# Fitting a minibinder to a helical site on a Clostridium sigma-70 region 4 protein

The site on this target, a Clostridium protein containing an RNA polymerase sigma-70 region 4 domain, is a helical surface where hydrophobic side chains lie among polar and charged ones. A binder has to cover the greasy parts while leaving the polar groups with either water or a partner. The candidate here is a 65-residue, three-helix minibinder.

Target sequence: MNKKEFDKINEVESFLYNYKSIKLAIENLKMELATMDEPSISAIQYKECTGKTNKFNSDVENKILQKELLESRIKHMETKIKQIDKALSILPDIEREIIQYRYIEGKNYYEFTYKIYKSERQARRLKNKALQKIVIVFFGIE

Starting binder: SKFNYYFQKFLKMSVKNPKEAAEEIIREIKEDGADDEDVKRLASSIAKLFGDDEIVKIGKKILEQ

Predicted starting complex, target first:
């Protein structure tokens, strides 16, 4: 496995290990976004402000930009979660179960291999097959 | 691994200054002895997750120090 392929596997592992943390971060960002959606002076009232370019207009523009940046972050994070979910959905059941135990739940092999009737060697082999398939989903390789 | 610890730490940080938070985390993992590839991977992963390619440049800048 060359360095570029090794780096792709490491990236996949990193996102899988952090799956739950990313989902929690999305929830926290959505709560912050909700506070930015509180009722305010209508857009019509802002248009009725006839002042030239000034501090008030700059502050409104900054608020709009901050909201759009937060929305963009949430969208990118949700896209990553959907990408992981799609990758897991295409795996054979045994491979998906191993990925869930090893990465999503953060378990060591001795903690779950007896439940799936596999040796650690067998579980590692199945995990590696799963990771290769997930790389294809993340990076779009045909 | 050091990557997972610092990535999770970043996810828990305030969103007020996401670039500043990313820079702090990337400096911390480098000072904790991570090799250049782990530092690059951390910067790239944060950038991809948040859709902010400037974070890759921050990682590169830190590695040049």
């Amino acid at each position: 496995m060359n360095k570029k392929e090794f780096d792709k596997i490491n990236e996949v592992e990193s996102f899988l290990y952090n799956y739950k943390s990313i989902k929690l971060a999305i929830e926290n960002l959505k709560m912050e976004l909700a506070t930015m959606d509180e009722p305010s002076i209508s857009a019509i009232q802002y248009k009725e402000c006839t002042g030239k370019t000034n501090k008030f207009n700059s502050d409104v523009e900054n608020k709009i930009l901050q909201k759009e940046l937060l929305e963009s972050r949430i969208k990118h994070m949700e896209t990553k979660i959907k990408q992981i979910d799609k990758a897991l959905s295409i795996l054979p059941d045994i491979e998906r179960e191993i990925i869930q135990y090893r990465y999503i739940e953060g378990k060591n092999y001795y903690e779950f291999t007896y439940k799936i009737y596999k040796s650690e060697r067998q579980a590692r082999r199945l995990k590696n097959k799963a990771l290769q398939k997930i790389v294809i989903v993340f990076f779009g390789i045909e | 691994s050091k990557f997972n610890y610092y990535f999770q730490k970043f996810l828990k940080m305030s969103v007020k200054n996401p670039k500043e938070a990313a820079e702090e985390i990337i400096r911390e993992i480098k000072e904790d002895g991570a090799d250049d590839e782990d530092v690059k991977r951390l910067a790239s992963s944060i950038a991809k997750l948040f859709g902010d390619d400037e974070i890759v440049k921050i990682g590169k800048k830190i590695l040049e120090q």

All structures and outcomes below come from computation, not experiment. Each trial mutates the parent, meaning the best binder so far, and mutations carry forward only where I say so.

## Trial 1: L11->Y

L11, on binder helix 1, rests against the target's S21, I22 and A25. With tyrosine here, predicted affinity falls. No reliable bound arrangement emerges, perhaps because a rigid ring with a hydroxyl fits poorly in the space leucine fills.

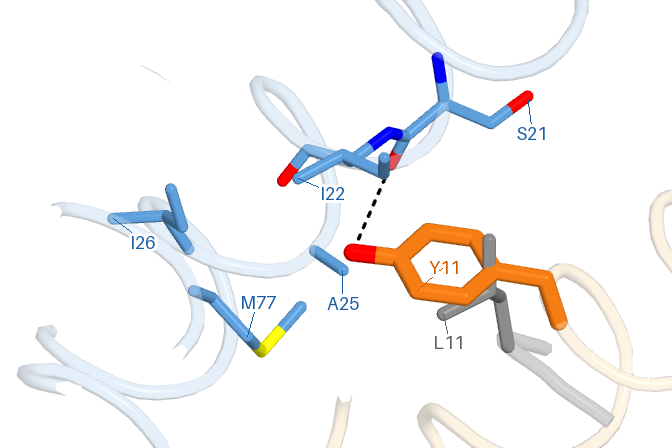
L11->Y near target S21, I22 and A25, with the old side chain gray, the new one orange and target residues blue. These views use one predicted model apiece and draw its polar contacts as dashes; a bond that most other predictions lack is treated as absent in the text.

## Trial 2: V15->P and K16->L

Both sit in the loop after binder helix 1, where V15 touches target L29 and K16 has no lasting partner. The modelled complex appears less stable than the parent's, and its geometry is uncertain. Proline may constrain the loop awkwardly, but the two effects cannot be separated.

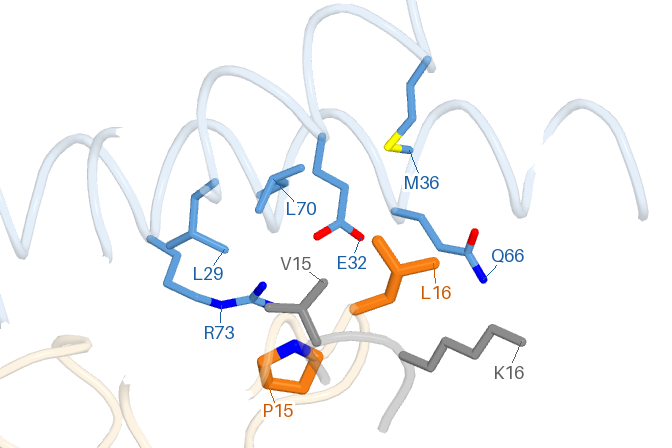
V15->P and K16->L near target L29, E32 and Q66.

## Trial 3: L49->G and G51->K

L49, on binder helix 3, nestles among target F15, I22, M77 and K80, while the loop residue G51 grazes target H76. Predicted engagement fades, and the model cannot place the binder reliably. Glycine removes a well-packed hydrophobic side chain, though the new lysine could also contribute.

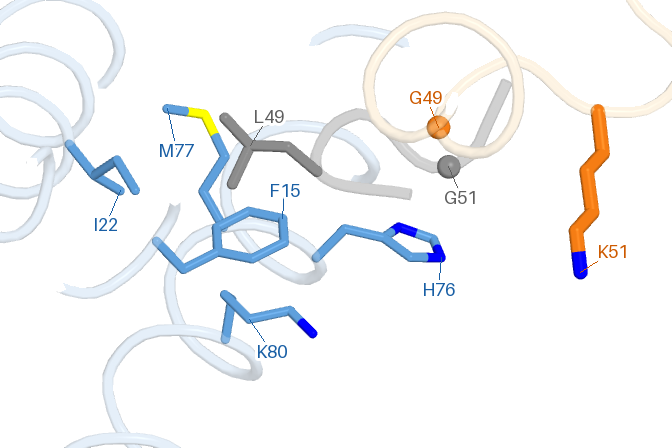
L49->G and G51->K, overlaid on the parent's pose, near target F15, I22, H76, M77 and K80.

## Trial 4: F3->L and P18->R

F3, on binder helix 1, lies against target S14, and P18, on helix 2, against target R73. The variant is predicted to bind worse than the parent, with no dependable pose. One possible cause is repulsion between the new arginine and target R73.

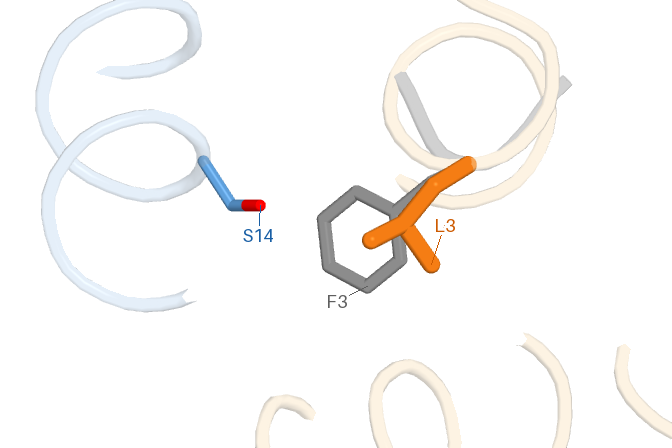
F3->L, overlaid on the parent's pose, near target S14.

## Trial 5: F7->I

The ring of F7, on binder helix 1, meets target F15 and N18. With isoleucine, modelled contact with the target weakens and the docking becomes uncertain. Hydrophobicity alone seems insufficient, since a shorter, beta-branched side chain probably cannot reproduce the ring's broad packing surface.

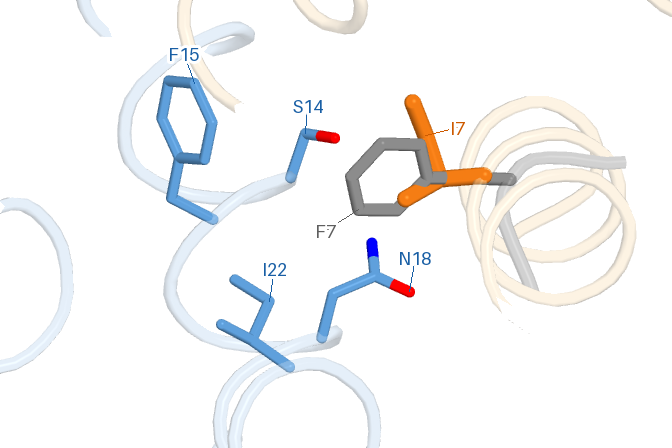
F7->I near target S14, F15, N18 and I22.

## Trial 6: V15->F and E37->N

Binder V15 touches target L29. E37, on binder helix 3, forms a salt bridge with target K3 but also sits near the like-charged target D7. Predicted affinity drops, and no convincing pose is found. Crowding in the loop or loss of the salt bridge could each be responsible.

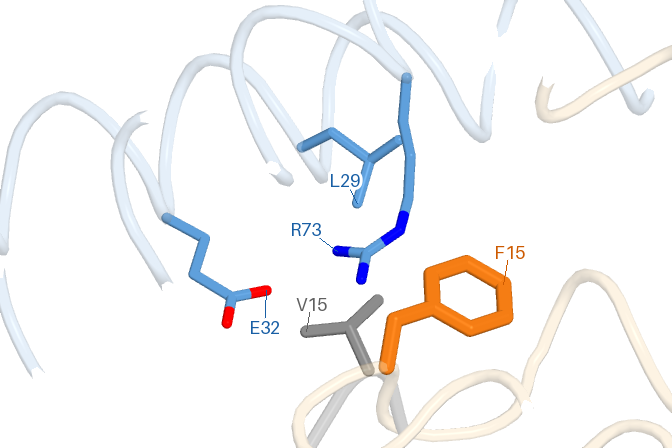
V15->F near target L29, E32 and R73.

## Trial 7: P18->W and R41->N

Binder P18 leans on target R73, while R41, on helix 3, packs against target N10 and hydrogen-bonds to target S14. The computed complex appears about as stable as the parent's, and neither mutation is kept.

The tryptophan reaches target L29, and the asparagine only brushes target D7 and N10. A gain may be cancelling a loss, or both positions may simply be tolerant.

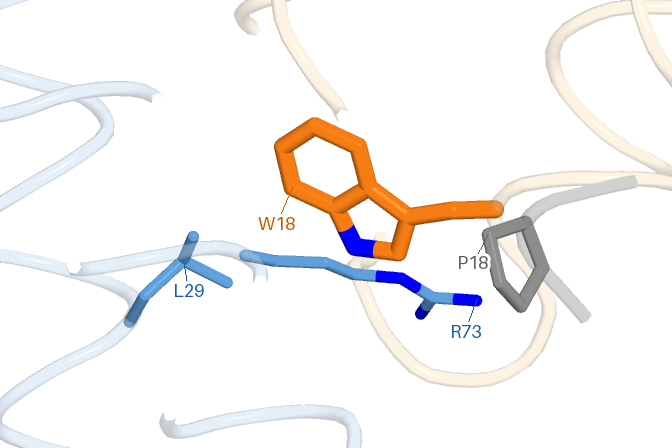
P18->W near target L29 and R73.

## Trial 8: L49->D

Binder L49 occupies the patch formed by target F15, I22, M77 and K80. With aspartate, predicted engagement declines and the binder has no well-defined position. Burying a carboxylate among nonpolar groups is costly, and the nearby target K80 apparently does not compensate.

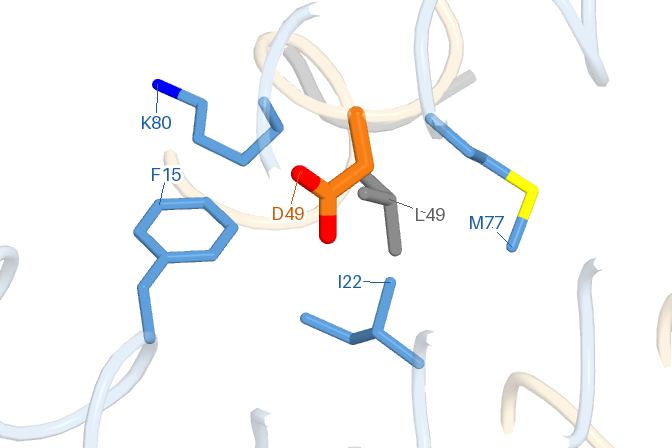
L49->D, overlaid on the parent's pose, near target F15, I22, M77 and K80.

## Trial 9: Q8->K and K12->F

On binder helix 1, Q8 only skims target Y17, N18 and S21, and K12 makes no consistent contact. Predicted binding is better than the parent's, so both mutations carry forward.

K8 now packs against target N18 and S21, and F12 covers target S21, L24 and A25. The pair plausibly extends the helix's binding face, with the ring shielding hydrophobic surface that the old lysine left unused.

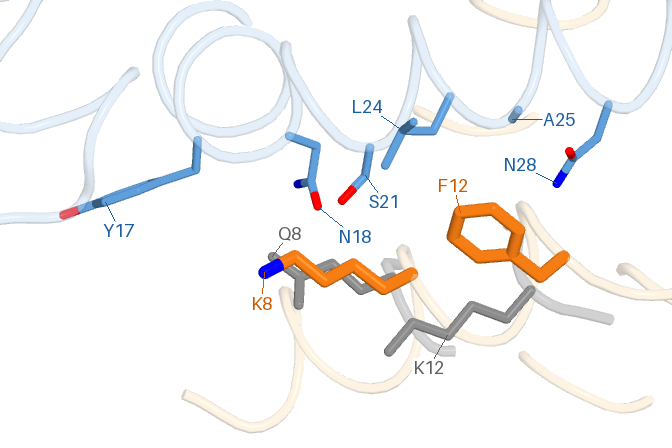
Q8->K and K12->F near target N18, S21, L24 and A25.

## Trial 10: K8->R and L49->K

Binder K8 lies along target N18 and S21, and L49 fills the patch at target F15, I22, M77 and K80. Modelled contact weakens sharply, leaving no trustworthy pose. Given the aspartate result, I suspect position 49, where lysine would bring a charge into greasy surroundings beside target K80. The arginine may add to the cost.

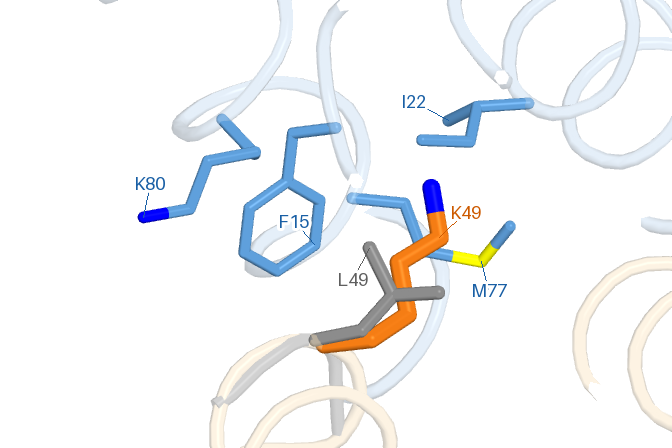
L49->K, overlaid on the parent's pose, near target F15, I22, M77 and K80.

## Trial 11: K16->E and P18->Q

In this parent, the binder's loop residue K16 grazes target Q66, and P18 no longer has a steady partner. Predicted affinity rises substantially, and this variant becomes the parent.

Q18 hydrogen-bonds to target R73, while E16 still only grazes Q66. Binder K8 also trades packing on target N18 for a hydrogen bond to it. A neutral amide suits an arginine partner, and the charge reversal may help near basic target residues, but neither mutation can take sole credit.

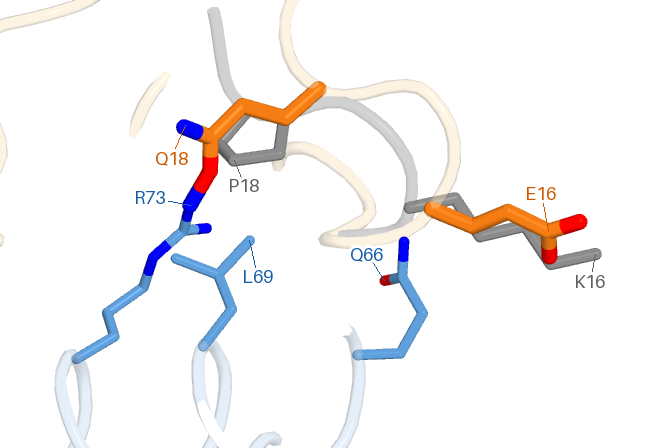
K16->E and P18->Q near target Q66, L69 and R73.

## Trial 12: F7->L and K8->M

Binder F7 now contacts target F15, N18 and I22, while K8 hydrogen-bonds to target N18 and lies against S21. The modelled complex appears far less stable than the parent's, and its arrangement is unresolved. Leucine lacks the ring and methionine lacks the amino group, so both packing and hydrogen bonding may suffer.

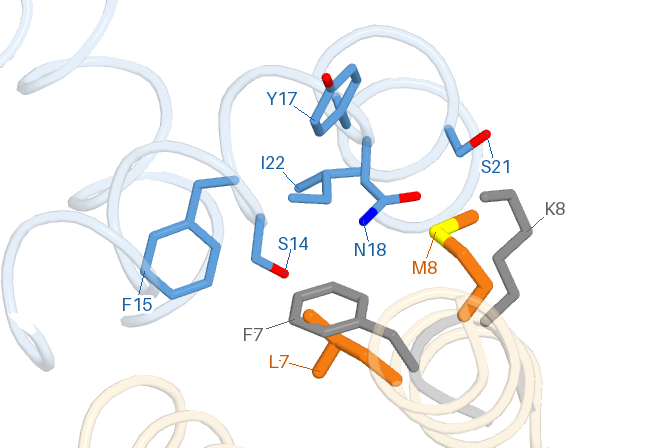
F7->L and K8->M near target F15, N18, S21 and I22.

## Trial 13: F12->M and E16->W

Binder F12 covers target L24 and A25, and E16 lightly touches target Q66. Predicted engagement fades markedly.

The methionine keeps only target L24, while the tryptophan packs against Q66. Binder F7 loses target I22, and K8 loses its hold on target N18 and S21. Helix 1 seems to sit less snugly, though either mutation could be the cause.

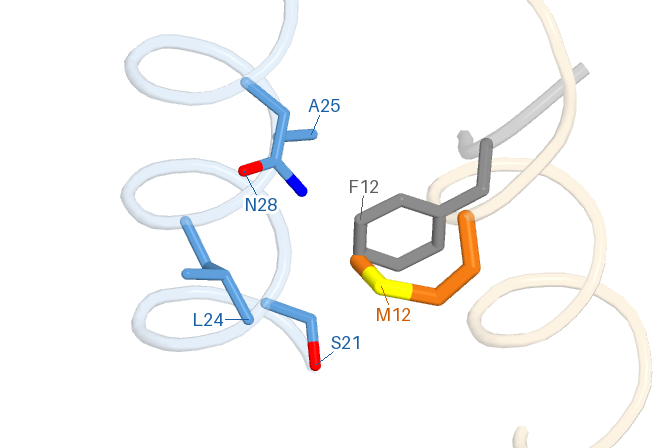
F12->M near target S21, L24, A25 and N28.

## Trial 14: F3->L and L11->F

Binder F3 touches target S14, and L11 sits against target S21, I22 and A25. The variant's predicted binding is much worse than the parent's.

The leucine at position 3 finds no stable partner. F11 keeps the old contacts and adds target N18, but binder N4 and K8 lose their hydrogen bonds to N18, and binder F7 loses target I22. Together with the tyrosine result, this suggests that a ring at position 11 displaces its neighbors.

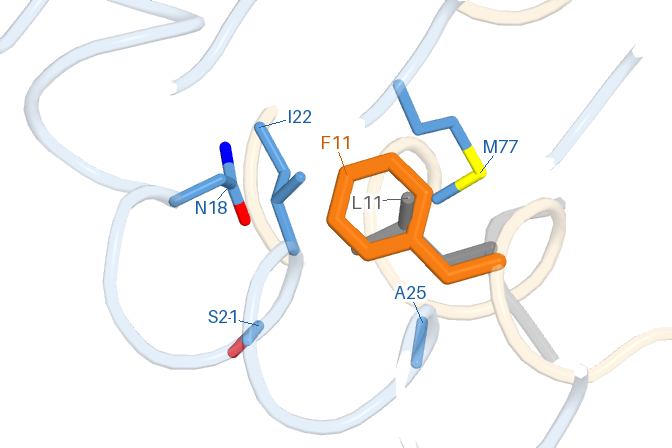
L11->F near target N18, S21, I22 and A25.

## Trial 15: F7->N and V15->S

Binder F7 packs against target F15, N18 and I22, and V15 now lies against target L69 and L70. Computed contact becomes much weaker, with no credible pose. Both mutations put small polar groups against largely hydrophobic surface, probably sacrificing burial in both places.

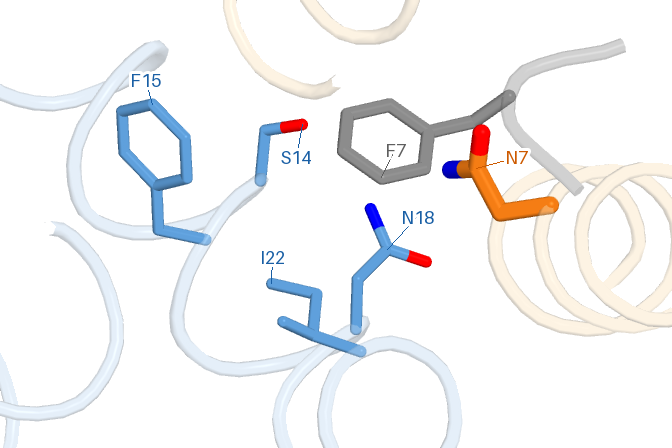
F7->N near target S14, F15, N18 and I22.

## Trial 16: F3->V and K8->R

Binder F3 rests on target S14, while K8 hydrogen-bonds to target N18 and packs against S21. Predicted affinity falls steeply.

The valine makes no lasting contact, and the arginine hydrogen-bonds to target N18 and the backbone of Y17. On binder helix 3, S45 loses target F15, and L49 loses a backbone hydrogen bond with target M77. The new bond may come at the price of a shifted binder, and beta-branched valine could also unsettle helix 1.

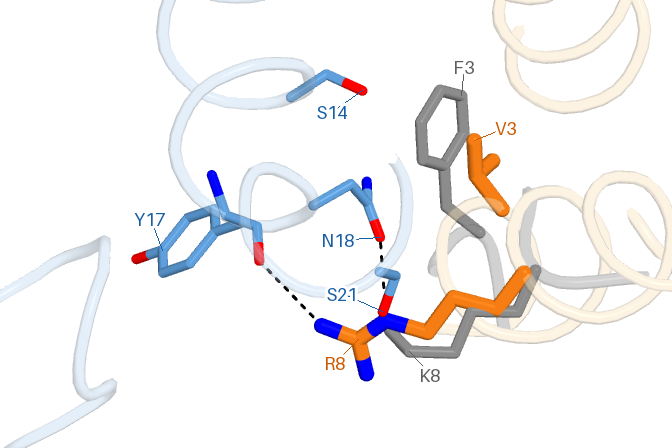
F3->V and K8->R near target S14, Y17, N18 and S21.

## Trial 17: F50->Q and G51->N

F50, on binder helix 3, packs against target R73 and M77, and the adjoining G51 brushes target H76. The computed complex appears much less stable than the parent's.

Q50 keeps R73 and makes a backbone hydrogen bond to H76, which N51 also touches, but the packing on M77 is gone. The backbones of binder F10 and L11 gain hydrogen bonds to target R73, and binder S44 gains one to target E11. Meanwhile, the bonds from binder Q18 to target R73 and binder L49 to target M77 disappear. The new polar contacts apparently cannot repay these losses.

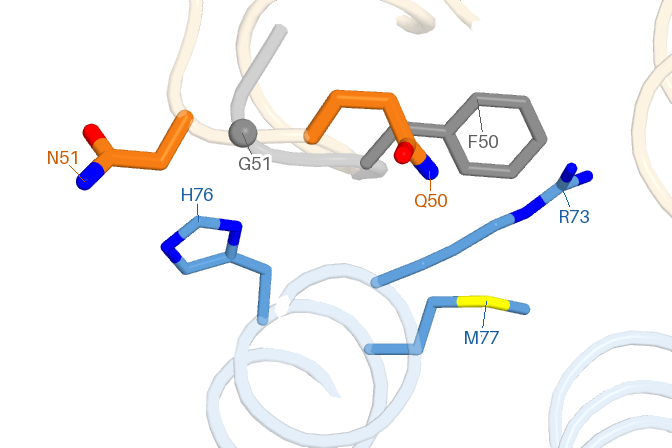
F50->Q and G51->N near target R73, H76 and M77.

## Trial 18: F3->M

Binder F3, near the start of helix 1, touches target S14. With methionine, predicted engagement strengthens, and the mutation is kept.

M3 has no steady target contact, but binder R41 gains packing against target F6 and D7 and a salt bridge with D7. The benefit therefore looks indirect. Leucine and valine also lost the S14 contact, in variants that fared worse, but each came with a second mutation. The contacts do not show why methionine helps.

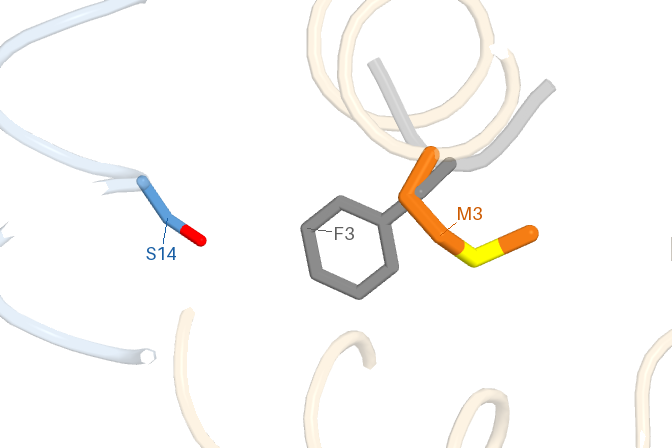
F3->M near target S14.

## What the target wants from a binder

The best design carries F3->M, Q8->K, K12->F, K16->E and P18->Q. It is predicted to bind far better than the start, and its interface is modelled with confidence.

Final binder: SKMNYYFKKFLFMSVENQKEAAEEIIREIKEDGADDEDVKRLASSIAKLFGDDEIVKIGKKILEQ

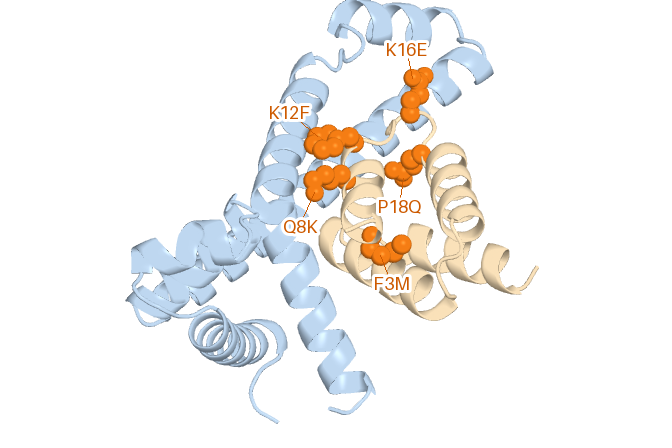
The final complex, with the target pale blue, the binder pale orange and side chains that differ from the start as orange spheres.

The predictions favor a hydrophobic center built from binder helices 1 and 3. The clearest evidence, from single mutations, supports phenylalanine at 7 against target F15 and I22, leucine at 11 against target I22 and A25, and leucine at 49 among target F15, I22 and M77. Paired mutations suggest extending this with phenylalanine at 12 over target L24 and A25, valine at 15 against target L69 and L70, and phenylalanine at 50 against target R73 and M77.

Around that center, the favored design has well-matched polar partners. Binder N4 and K8 hydrogen-bond to target N18, and binder Q18 and D52 engage target R73. Binder E37, R41 and K48 form salt bridges with target K3, D7 and E11, respectively. Methionine at binder position 3 and glutamate at 16 are retained despite making little direct contact.

The predictions argue against smaller side chains at binder position 7, rings at 11, and charge or glycine at 49. Less directly, they discourage arginine at 8 and polar replacements at 15 and 50. Check the whole interface after each mutation, because several variants here gain a local contact, lose others elsewhere and are predicted to bind much worse.